A site that mixes exposed aromatic and aliphatic side chains with arginines and open stretches of backbone poses a chemical problem: a binder must cover the nonpolar surface without stripping water from polar groups and leaving them unpaired. The site examined here belongs to a TetR-family bacterial regulatory protein from Streptomyces.

Target sequence: MHWSPSLTEAGVGPGTLYRHFPTREALLAAVLQTRSEELVARRADIAQLSDPSEALRQWLRAMEEYFSAFSGLPEPLMTAAKAQEPDNPLTLPCDTLIATTDEYVRAAQLAGHVRPSVKGYDLFLAAIAVAWISGTGATEEESLGRLRMLVESGYRERDDEA

Starting binder, an 85-residue minibinder: ETVFEVLRNFLEQLGEYLDAVDRDIDAGEDPEALDRFLNKILNTTNYVEKIVKDNREFMTEEEIAELYRMMAEHRRRIAELKARL

Co-folded model of the target and the binder:
């Protein structure tokens, strides 16, 4: 039976009728899935690196590139990562990316390269932010590079404390 | 499933909701509620266009042209349905 919505049929307001309307979160999840093979391939390349600090840096760049598929609309990802609602189709992809980022962060922490207080979630958010700014087209690549270096300065273990 | 197939299928689904609005206008349903729903379909169509622009490198020019044709058709239908409210 093909469902044909009537906005008044159920005796409820228009917002309730939108329950079956396709969501931007479902669309974004489907789009992200089309790019998953590229991300898997990039992670395989990163696995060849012996330096955990470089592996983390390359992983953050891979996430930026992955988010480029909707770089002008970061809000759904940030909402999904914050709320962690099981019915949100972005929750599982976001949880997966955060967990992967935690793995890279932990490896770099064990090597003494990254401060113990840094979480994969923090750097997941940073990657979304850089991708969004890059997607505006208004920011020069050199400035984006400096932004990435500011983020790195924030997560790097400070050598001068020895 | 390719990004073109995802976007095409999504636009086809939006077309089904436009067909439903068309029927609900003929049935005399609440014009203010139908107008708000048409606005939601329009906003969603505009959202699809942003994703098309971000994914051009993963589609052929023929595929991109088809998506723009579908979006243009949806925008035209929305305007026509709003005029009938």
């Amino acid at each position: 039976m093909h469902w044909s919505p009537s906005l008044t049929e159920a005796g409820v307001g228009p917002g309730t009728l939108y329950r079956h309307f396709p969501t931007r979160e479902a669309l974004l999840a489907a789009v992200l899935q089309t790019r998953s093979e590229e991300l898997v391939a990039r992670r395989a390349d990163i696995a060849q690196l012996s330096d955990p600090s470089e592996a983390l840096r390359q992983w953050l760049r891979a996430m930026e590139e992955y988010f480029s598929a909707f770089s002008g609309l970061p809000e759904p990802l940030m909402t999904a990562a914050k709320a962690q609602e099981p019915d949100n189709p972005l929750t599982l992809p976001c949880d997966t990316l955060i967990a992967t980022t935690d793995e890279y962060v932990r490896a770099a922490q064990l090597a003494g390269h990254v401060r113990p207080s840094v979480k994969g979630y923090d750097l997941f958010l940073a990657a979304i932010a850089v991708a969004w700014i890059s997607g505006t087209g208004a920011t020069e690549e050199e400035s984006l590079g400096r932004l990435r270096m500011l983020v790195e300065s924030g997560y790097r273990e400070r050598d001068d404390e020895a | 499933e390719t990004v073109f197939e995802v976007l095409r299928n999504f636009l086809e689904q939006l077309g089904e909701y436009l067909d439903a609005v068309d029927r609900d206008i003929d049935a005399g349903e609440d014009p203010e509620a139908l107008d708000r729903f048409l606005n939601k379909i329009l906003n969603t169509t505009n959202y699809v266009e942003k994703i098309v622009k971000d994914n051009r490198e993963f589609m052929t020019e023929e595929e991109i042209a088809e998506l723009y044709r579908m979006m243009a058709e949806h925008r035209r239908r929305i305007a026509e349905l709003k005029a009938r409210l």

Nothing was tested in the laboratory, and all structures and effects on binding are model predictions.

The binder began with two helices against the target. The first laid Val6, Phe10 and Tyr17 along a surface that included target Ala30, Leu27 and Pro22. The second ran from target Tyr18 and Phe21 to the loop at Phe70 and Ser71. Each mutant was compared with the reference, meaning the best design up to that point.

## Mutant 1: E29K/D30N

E29K/D30N ranked lower than the starting design. Both positions lay in a binder loop. Glu29 had only grazed target Thr8, while Lys29 made no lasting contact, and neither did Asp30 or Asn30. The pair made the loop more positive, but the contacts did not explain the setback.

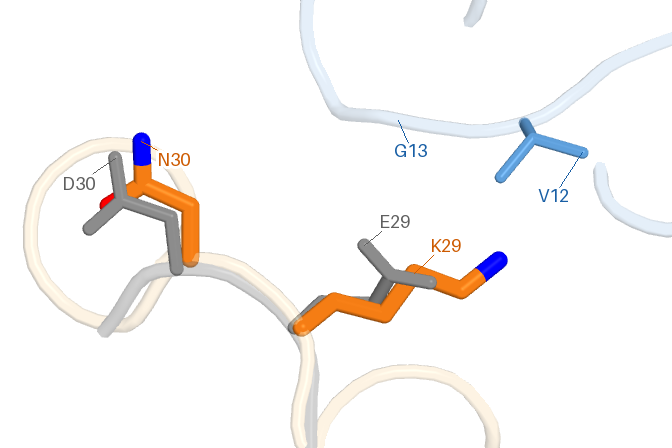
E29K/D30N with target Val12 and Gly13, the old binder overlaid on the new pose; in close-ups, old side chains are gray, new ones orange and target residues blue. Only one of the repeated predictions is pictured each time, with dashes for its possible hydrogen bonds; the text goes by what most predictions agree on, which may be fewer bonds.

## Mutant 2: E16M/Y47F

E16M/Y47F left the ranking essentially unchanged and was not kept. On the first helix, Met16 rested on target Pro5, where Glu16 had merely brushed His2. On the second, Phe47 retained the tyrosine's contacts with target Arg24, Leu27 and Leu73 but lost Leu28. Binder Tyr17 also lost its hydrogen bond to the backbone of target Phe21, so gains and losses may have cancelled.

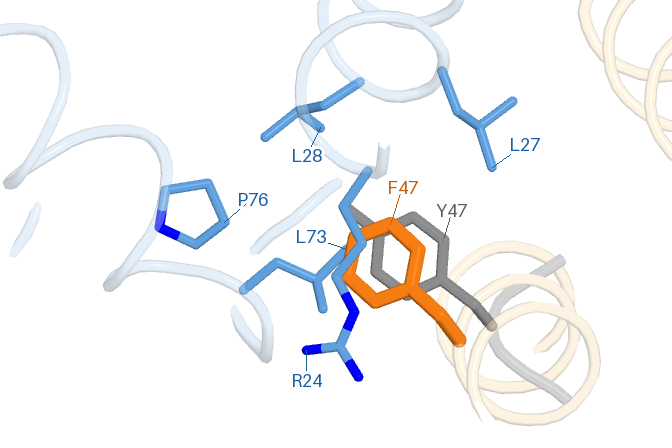
Y47F with target Arg24, Leu27, Leu28 and Leu73.

## Mutant 3: F10Y/R36E

F10Y/R36E came out ahead in the prediction and became the reference. Tyr10 preserved the phenylalanine's packing against target Pro22 and Leu27 and added a hydrogen bond to the Pro22 backbone. On the second helix, Glu36 gave up the arginine's faint contact with target Pro14, which binder Leu34 now met. The new hydroxyl was a plausible cause, since it could find a polar partner without sacrificing ring packing, though the two mutations were not separated.

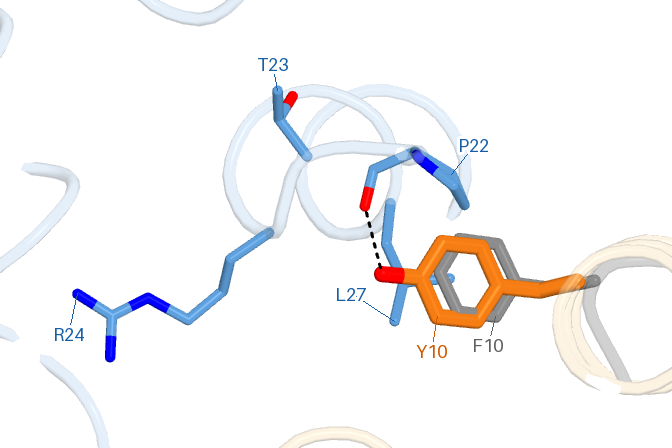
F10Y with target Pro22, Thr23, Arg24 and Leu27.

## Mutant 4: T44M

With T44M the modelled interface improved, and the mutation was carried forward. Thr44, on the second helix, had touched only target Phe21, whereas methionine also reached Arg24. Its long, flexible side chain probably suited both the aromatic ring and the arginine's hydrocarbon stem. The gain came even though binder Leu34 lost touch with target Pro14.

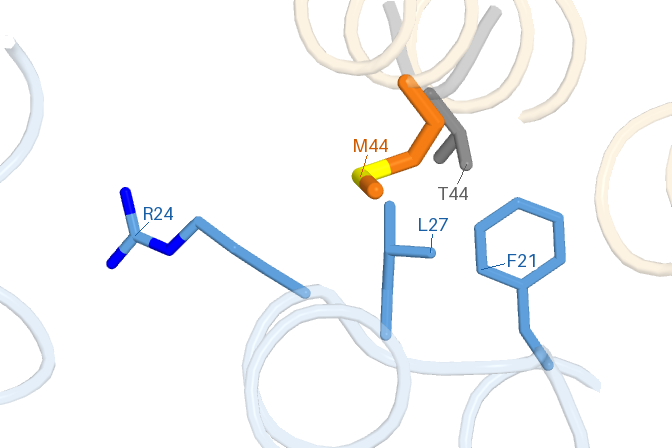
T44M with target Phe21, Arg24 and Leu27.

## Mutant 5: Q13E/F37L

Q13E/F37L made no appreciable difference to the prediction, so the reference stood. Glu13 lay against target Pro22 as glutamine had, and Leu37 took over the phenylalanine's contacts with target Tyr18 and Phe21. Binder Tyr47 gained a hydrogen bond to target Arg24 and ceded Leu28 to binder Ile51. Position 37 apparently could work without an aromatic ring.

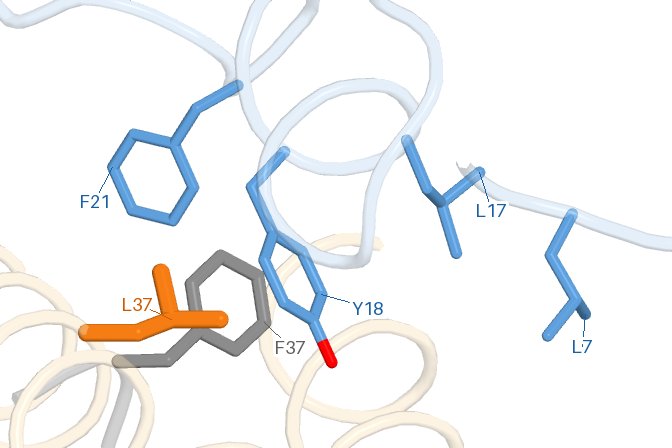
F37L with target Leu17, Tyr18 and Phe21.

## Mutant 6: D24E/A33R

D24E/A33R ranked level with the reference and was set aside. Neither original residue had held a stable contact. Glu24, on the first helix, reached target Pro14, and Arg33, on the second, just skimmed it. Charged side chains probably had little to gain from approaching a nonpolar proline ring.

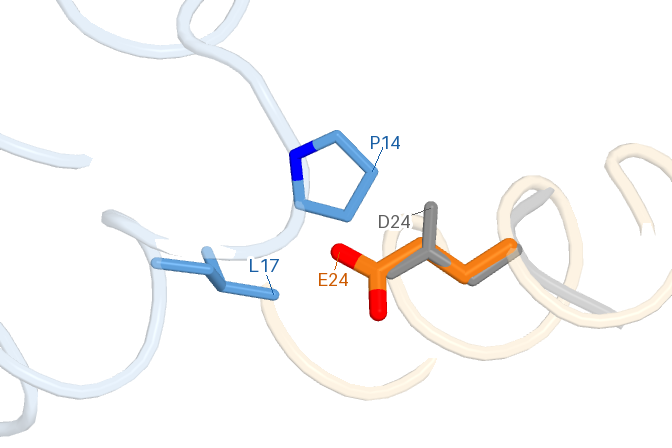
D24E with target Pro14 and Leu17, the old binder overlaid on the new pose.

## Mutant 7: A20E/A33M

A20E/A33M was expected neither to help nor to hurt, and was dropped. The alanines had no persistent contacts in the reference. Glu20 now leaned on target Leu17, and Met33 on target Pro14 and Tyr18. Added contact was therefore not enough, perhaps because placing a carboxylate beside leucine offset the methionine's packing.

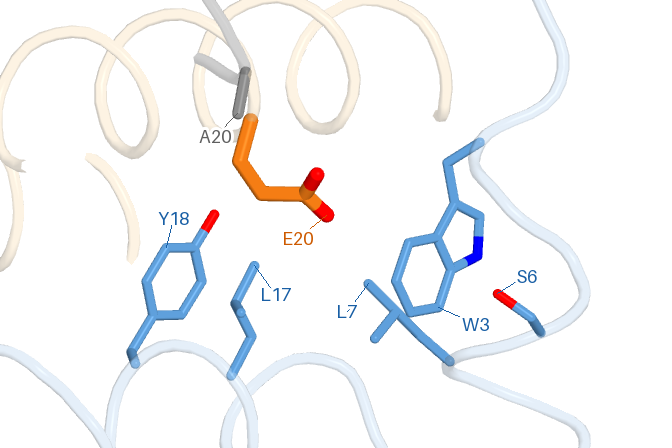
A20E with target Trp3, Ser6, Leu7, Leu17 and Tyr18.

## Mutant 8: I41L/N55Y

I41L/N55Y came out behind in the prediction. Leu41 still touched target Phe21. Further along the second helix, Asn55 had hydrogen-bonded to target Arg35 and the Ala69 backbone; tyrosine lost both bonds and instead pressed against Val31, Arg35, Ala69 and Phe70. Binder Tyr47 and Ile51 also gained target Phe70, with Tyr47 leaving Leu73. Trading paired polar groups for bulk may have been costly, although the altered shape at position 41 could have contributed.

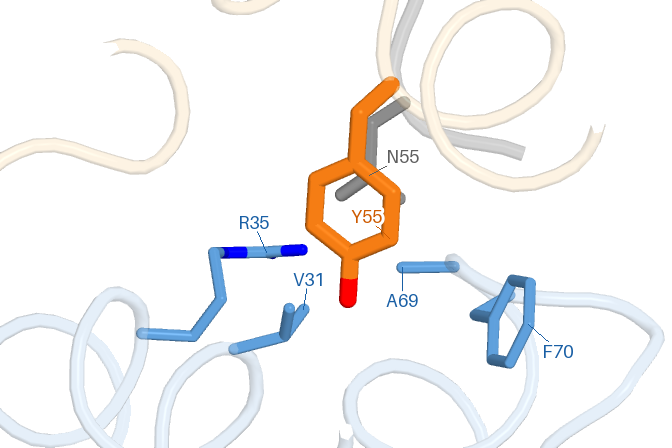
N55Y with target Val31, Arg35, Ala69 and Phe70.

## Mutant 9: V6E

V6E ranked far lower than the reference. Val6, early in the first helix, had sat against target Ala30. Glutamate touched both Ala30 and Thr34, while binder Asp54 lost contact with target Phe70. The likely problem was a carboxylate partly shielded from water on a largely nonpolar patch, with no positive partner to repay that cost.

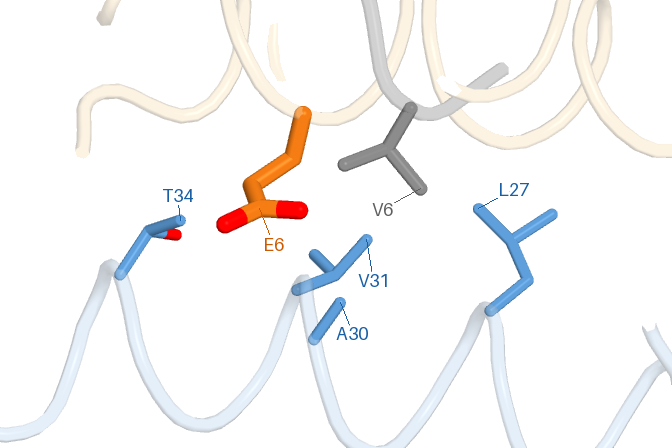
V6E with target Leu27, Ala30, Val31 and Thr34.

## Mutant 10: E29L/I51F

For E29L/I51F the modelled interface neither improved nor deteriorated, and the reference was retained. Loop residue 29 stayed marginal, brushing target Leu7 instead of His2 and Ser4. Phe51 kept the isoleucine's contact with target Val31 but exchanged Leu27 for Phe70. The binder shifted, bringing its Val3 and Asn55 against target Phe70 while Asn55 lost its bond to target Arg35. The larger ring seemed to redistribute contacts without net benefit.

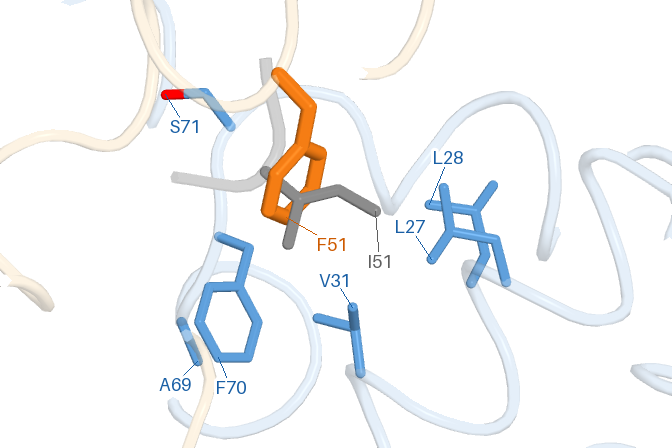
I51F with target Leu27, Val31 and Phe70.

## Mutant 11: R23M/F58D

R23M/F58D finished about even with the reference and was not adopted. Binder position 23 stayed clear of the target with either side chain. In the loop after the second helix, Asp58 formed a salt bridge with target Arg35, against which Phe58 had rested. Binder Tyr47, Lys50 and Ile51 gained target Phe70, and Tyr47 lost Leu73. Ion pairs compete with water, so this one may have been worth no more than the ring packing it replaced.

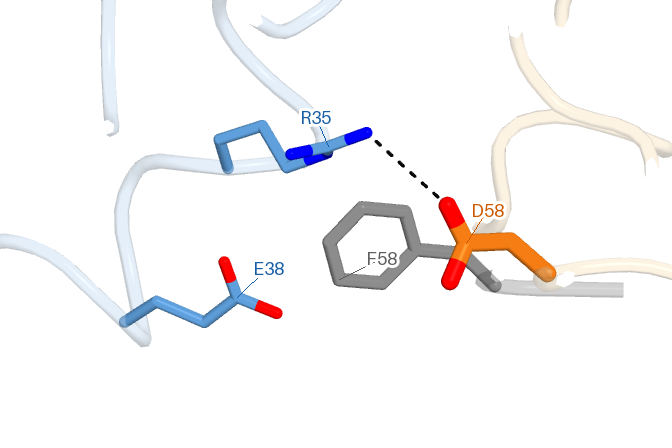
F58D with target Arg35 and Glu38.

## Mutant 12: Y10F/F37L

Y10F/F37L was expected to hurt binding. Phe10 still covered target Pro22 and Leu27 but could not hydrogen-bond to the Pro22 backbone, and binder Asn55 lost its bond to target Arg35. Leu37 kept the contacts with target Tyr18 and Phe21. Because F37L had been tolerated in mutant 5, the missing tyrosine hydroxyl was the likelier cause.

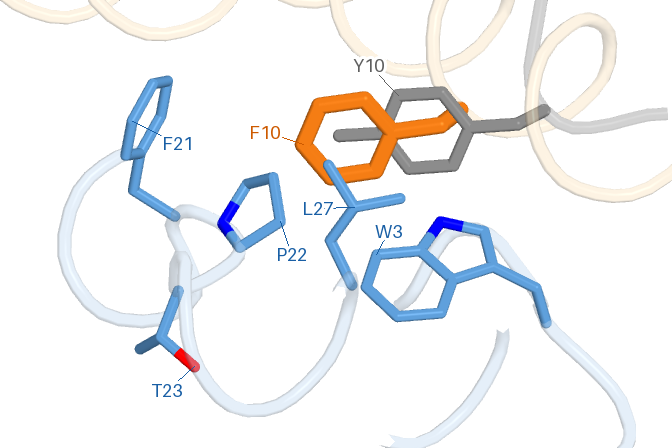
Y10F with target Phe21, Pro22, Thr23 and Leu27.

## Mutant 13: I41T/V48E

The modelled interface deteriorated with I41T/V48E, both on the second helix. Ile41 had packed against target Phe21, which the smaller, more polar threonine scarcely reached. Glu48, like the valine before it, only grazed target Leu27, and binder Ile51 picked up target Leu28. Either thinner coverage of Phe21 or a new charge near nonpolar surface could have been responsible.

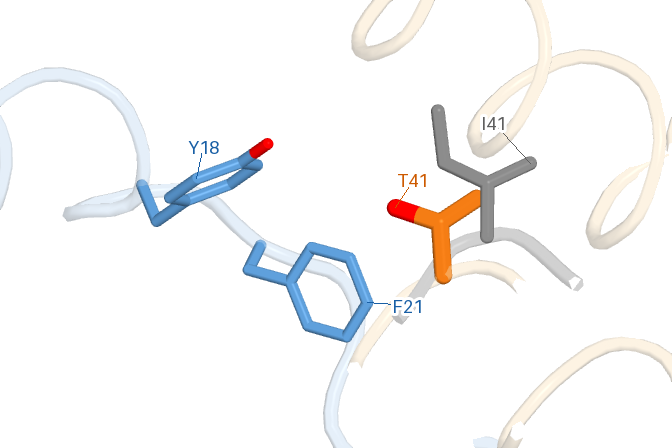
I41T with target Tyr18 and Phe21.

## Mutant 14: Y10W/I41V

Y10W/I41V fell behind the reference in the prediction. Trp10 added target Trp3 and Ala26 to the Pro22 and Leu27 contacts but forfeited the backbone hydrogen bond. Val41 remained on target Phe21. Binder Met44 traded target Arg24 for Thr23, and binder Ile51 lost target Leu27. The bulky indole may have disturbed its neighbours, though the shortened side chain at position 41 could not be excluded.

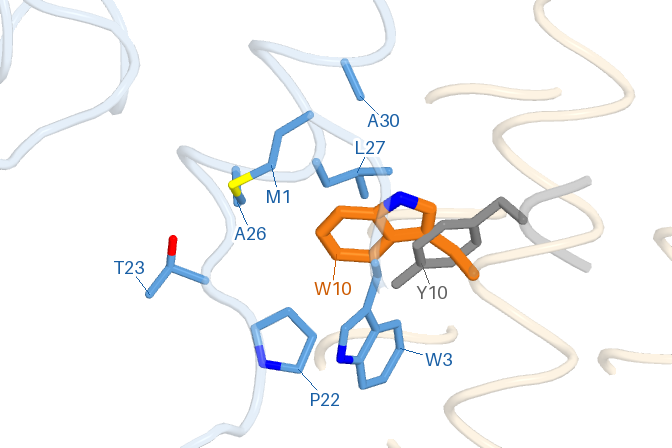
Y10W with target Trp3, Pro22, Ala26 and Leu27.

## Mutant 15: D24Y/K50D

D24Y/K50D ranked higher and became the reference. Asp24 had made no lasting contact, whereas Tyr24 spread over target Val12, Gly13, Pro14 and Leu17 and hydrogen-bonded to the Val12 backbone. On the second helix, Asp50 met target Phe70, where Lys50 had met Leu73. As the binder repositioned, its Tyr17 gained target Trp3 and Pro5, its Leu34 regained target Pro14, and its Tyr47 left target Leu73. A broad ring with a hydroxyl plausibly suited this patch better than the glutamate of mutant 6, but K50D may have shared the credit.

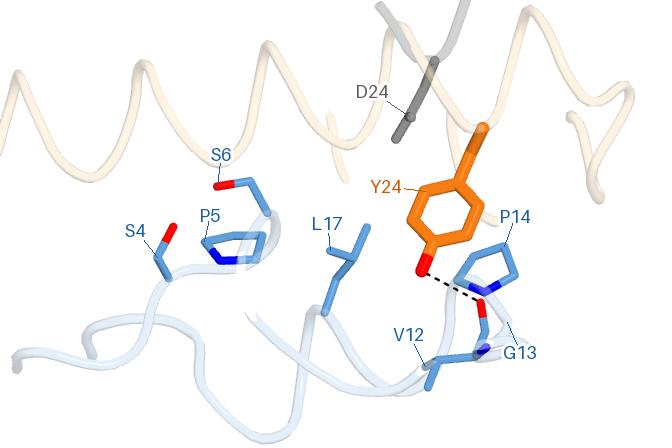
D24Y with target Val12, Gly13, Pro14 and Leu17.

## Mutant 16: D54Q

D54Q was expected to hurt and was discarded. Asp54, on the second helix, had lain against target Phe70 and hydrogen-bonded to both the backbone and side chain of Ser71. Glutamine kept only the side-chain bond. Binder Tyr47, Asp50 and Ile51 all lost target Phe70 as well, with Tyr47 returning to Leu73. The short carboxylate had probably held this target loop in place for the surrounding packing.

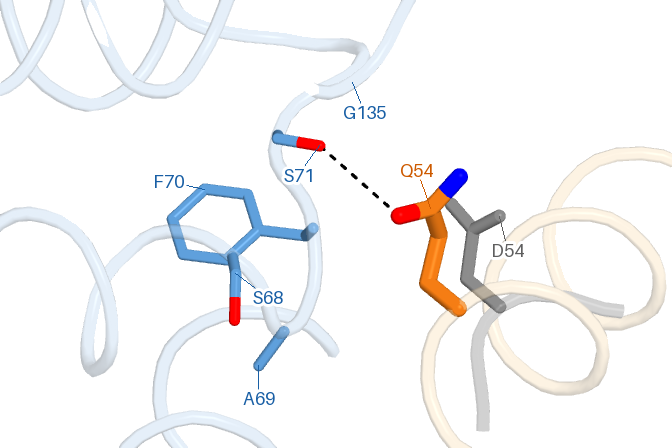
D54Q with target Ala69, Phe70 and Ser71.

## The resulting design

Mutant 15 was the best overall, carrying F10Y/D24Y/R36E/T44M/K50D. It ranked far higher than the start, and its interface was predicted with confidence.

Final sequence: ETVFEVLRNYLEQLGEYLDAVDRYIDAGEDPEALDEFLNKILNMTNYVEDIVKDNREFMTEEEIAELYRMMAEHRRRIAELKARL

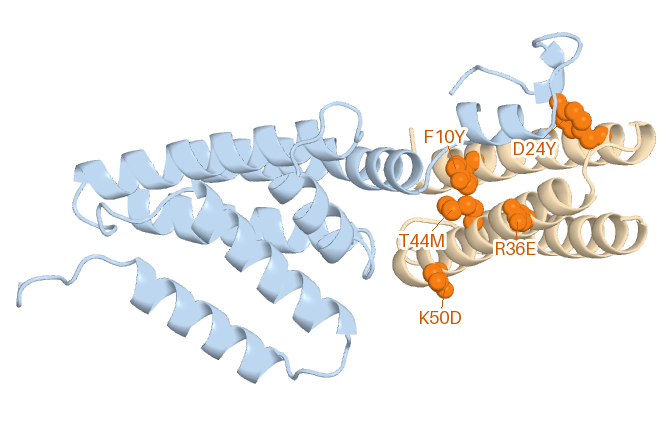
The final complex, with the target pale blue, the binder pale orange and side chains that differ from the start shown as orange spheres.

The predictions favored a nonpolar core with well-placed hydrogen bonds around it. Binder Leu14, Phe37, Ile41 and Met44 surrounded target Phe21, with methionine preferred to threonine at 44 and leucine apparently tolerated at 37. Binder Tyr47 and Ile51 covered the surface from target Leu27 to Phe70. Tyrosines at binder positions 10, 17 and 24 each combined ring packing with hydrogen bonding to the target backbone. Short polar residues, binder Asp54 and Asn55, suited target Ser71, Ala69 and Arg35.

The clearest things to avoid were charge at binder position 6, where the small, nonpolar valine was strongly favored over glutamate, and glutamine in place of Asp54. Every mutant that replaced Tyr10, Ile41 or Asn55 also ranked lower, though always with a second mutation present. Extra contact alone was not reliably rewarded: the predictions favored side chains that matched the shape and polarity of the surface they covered.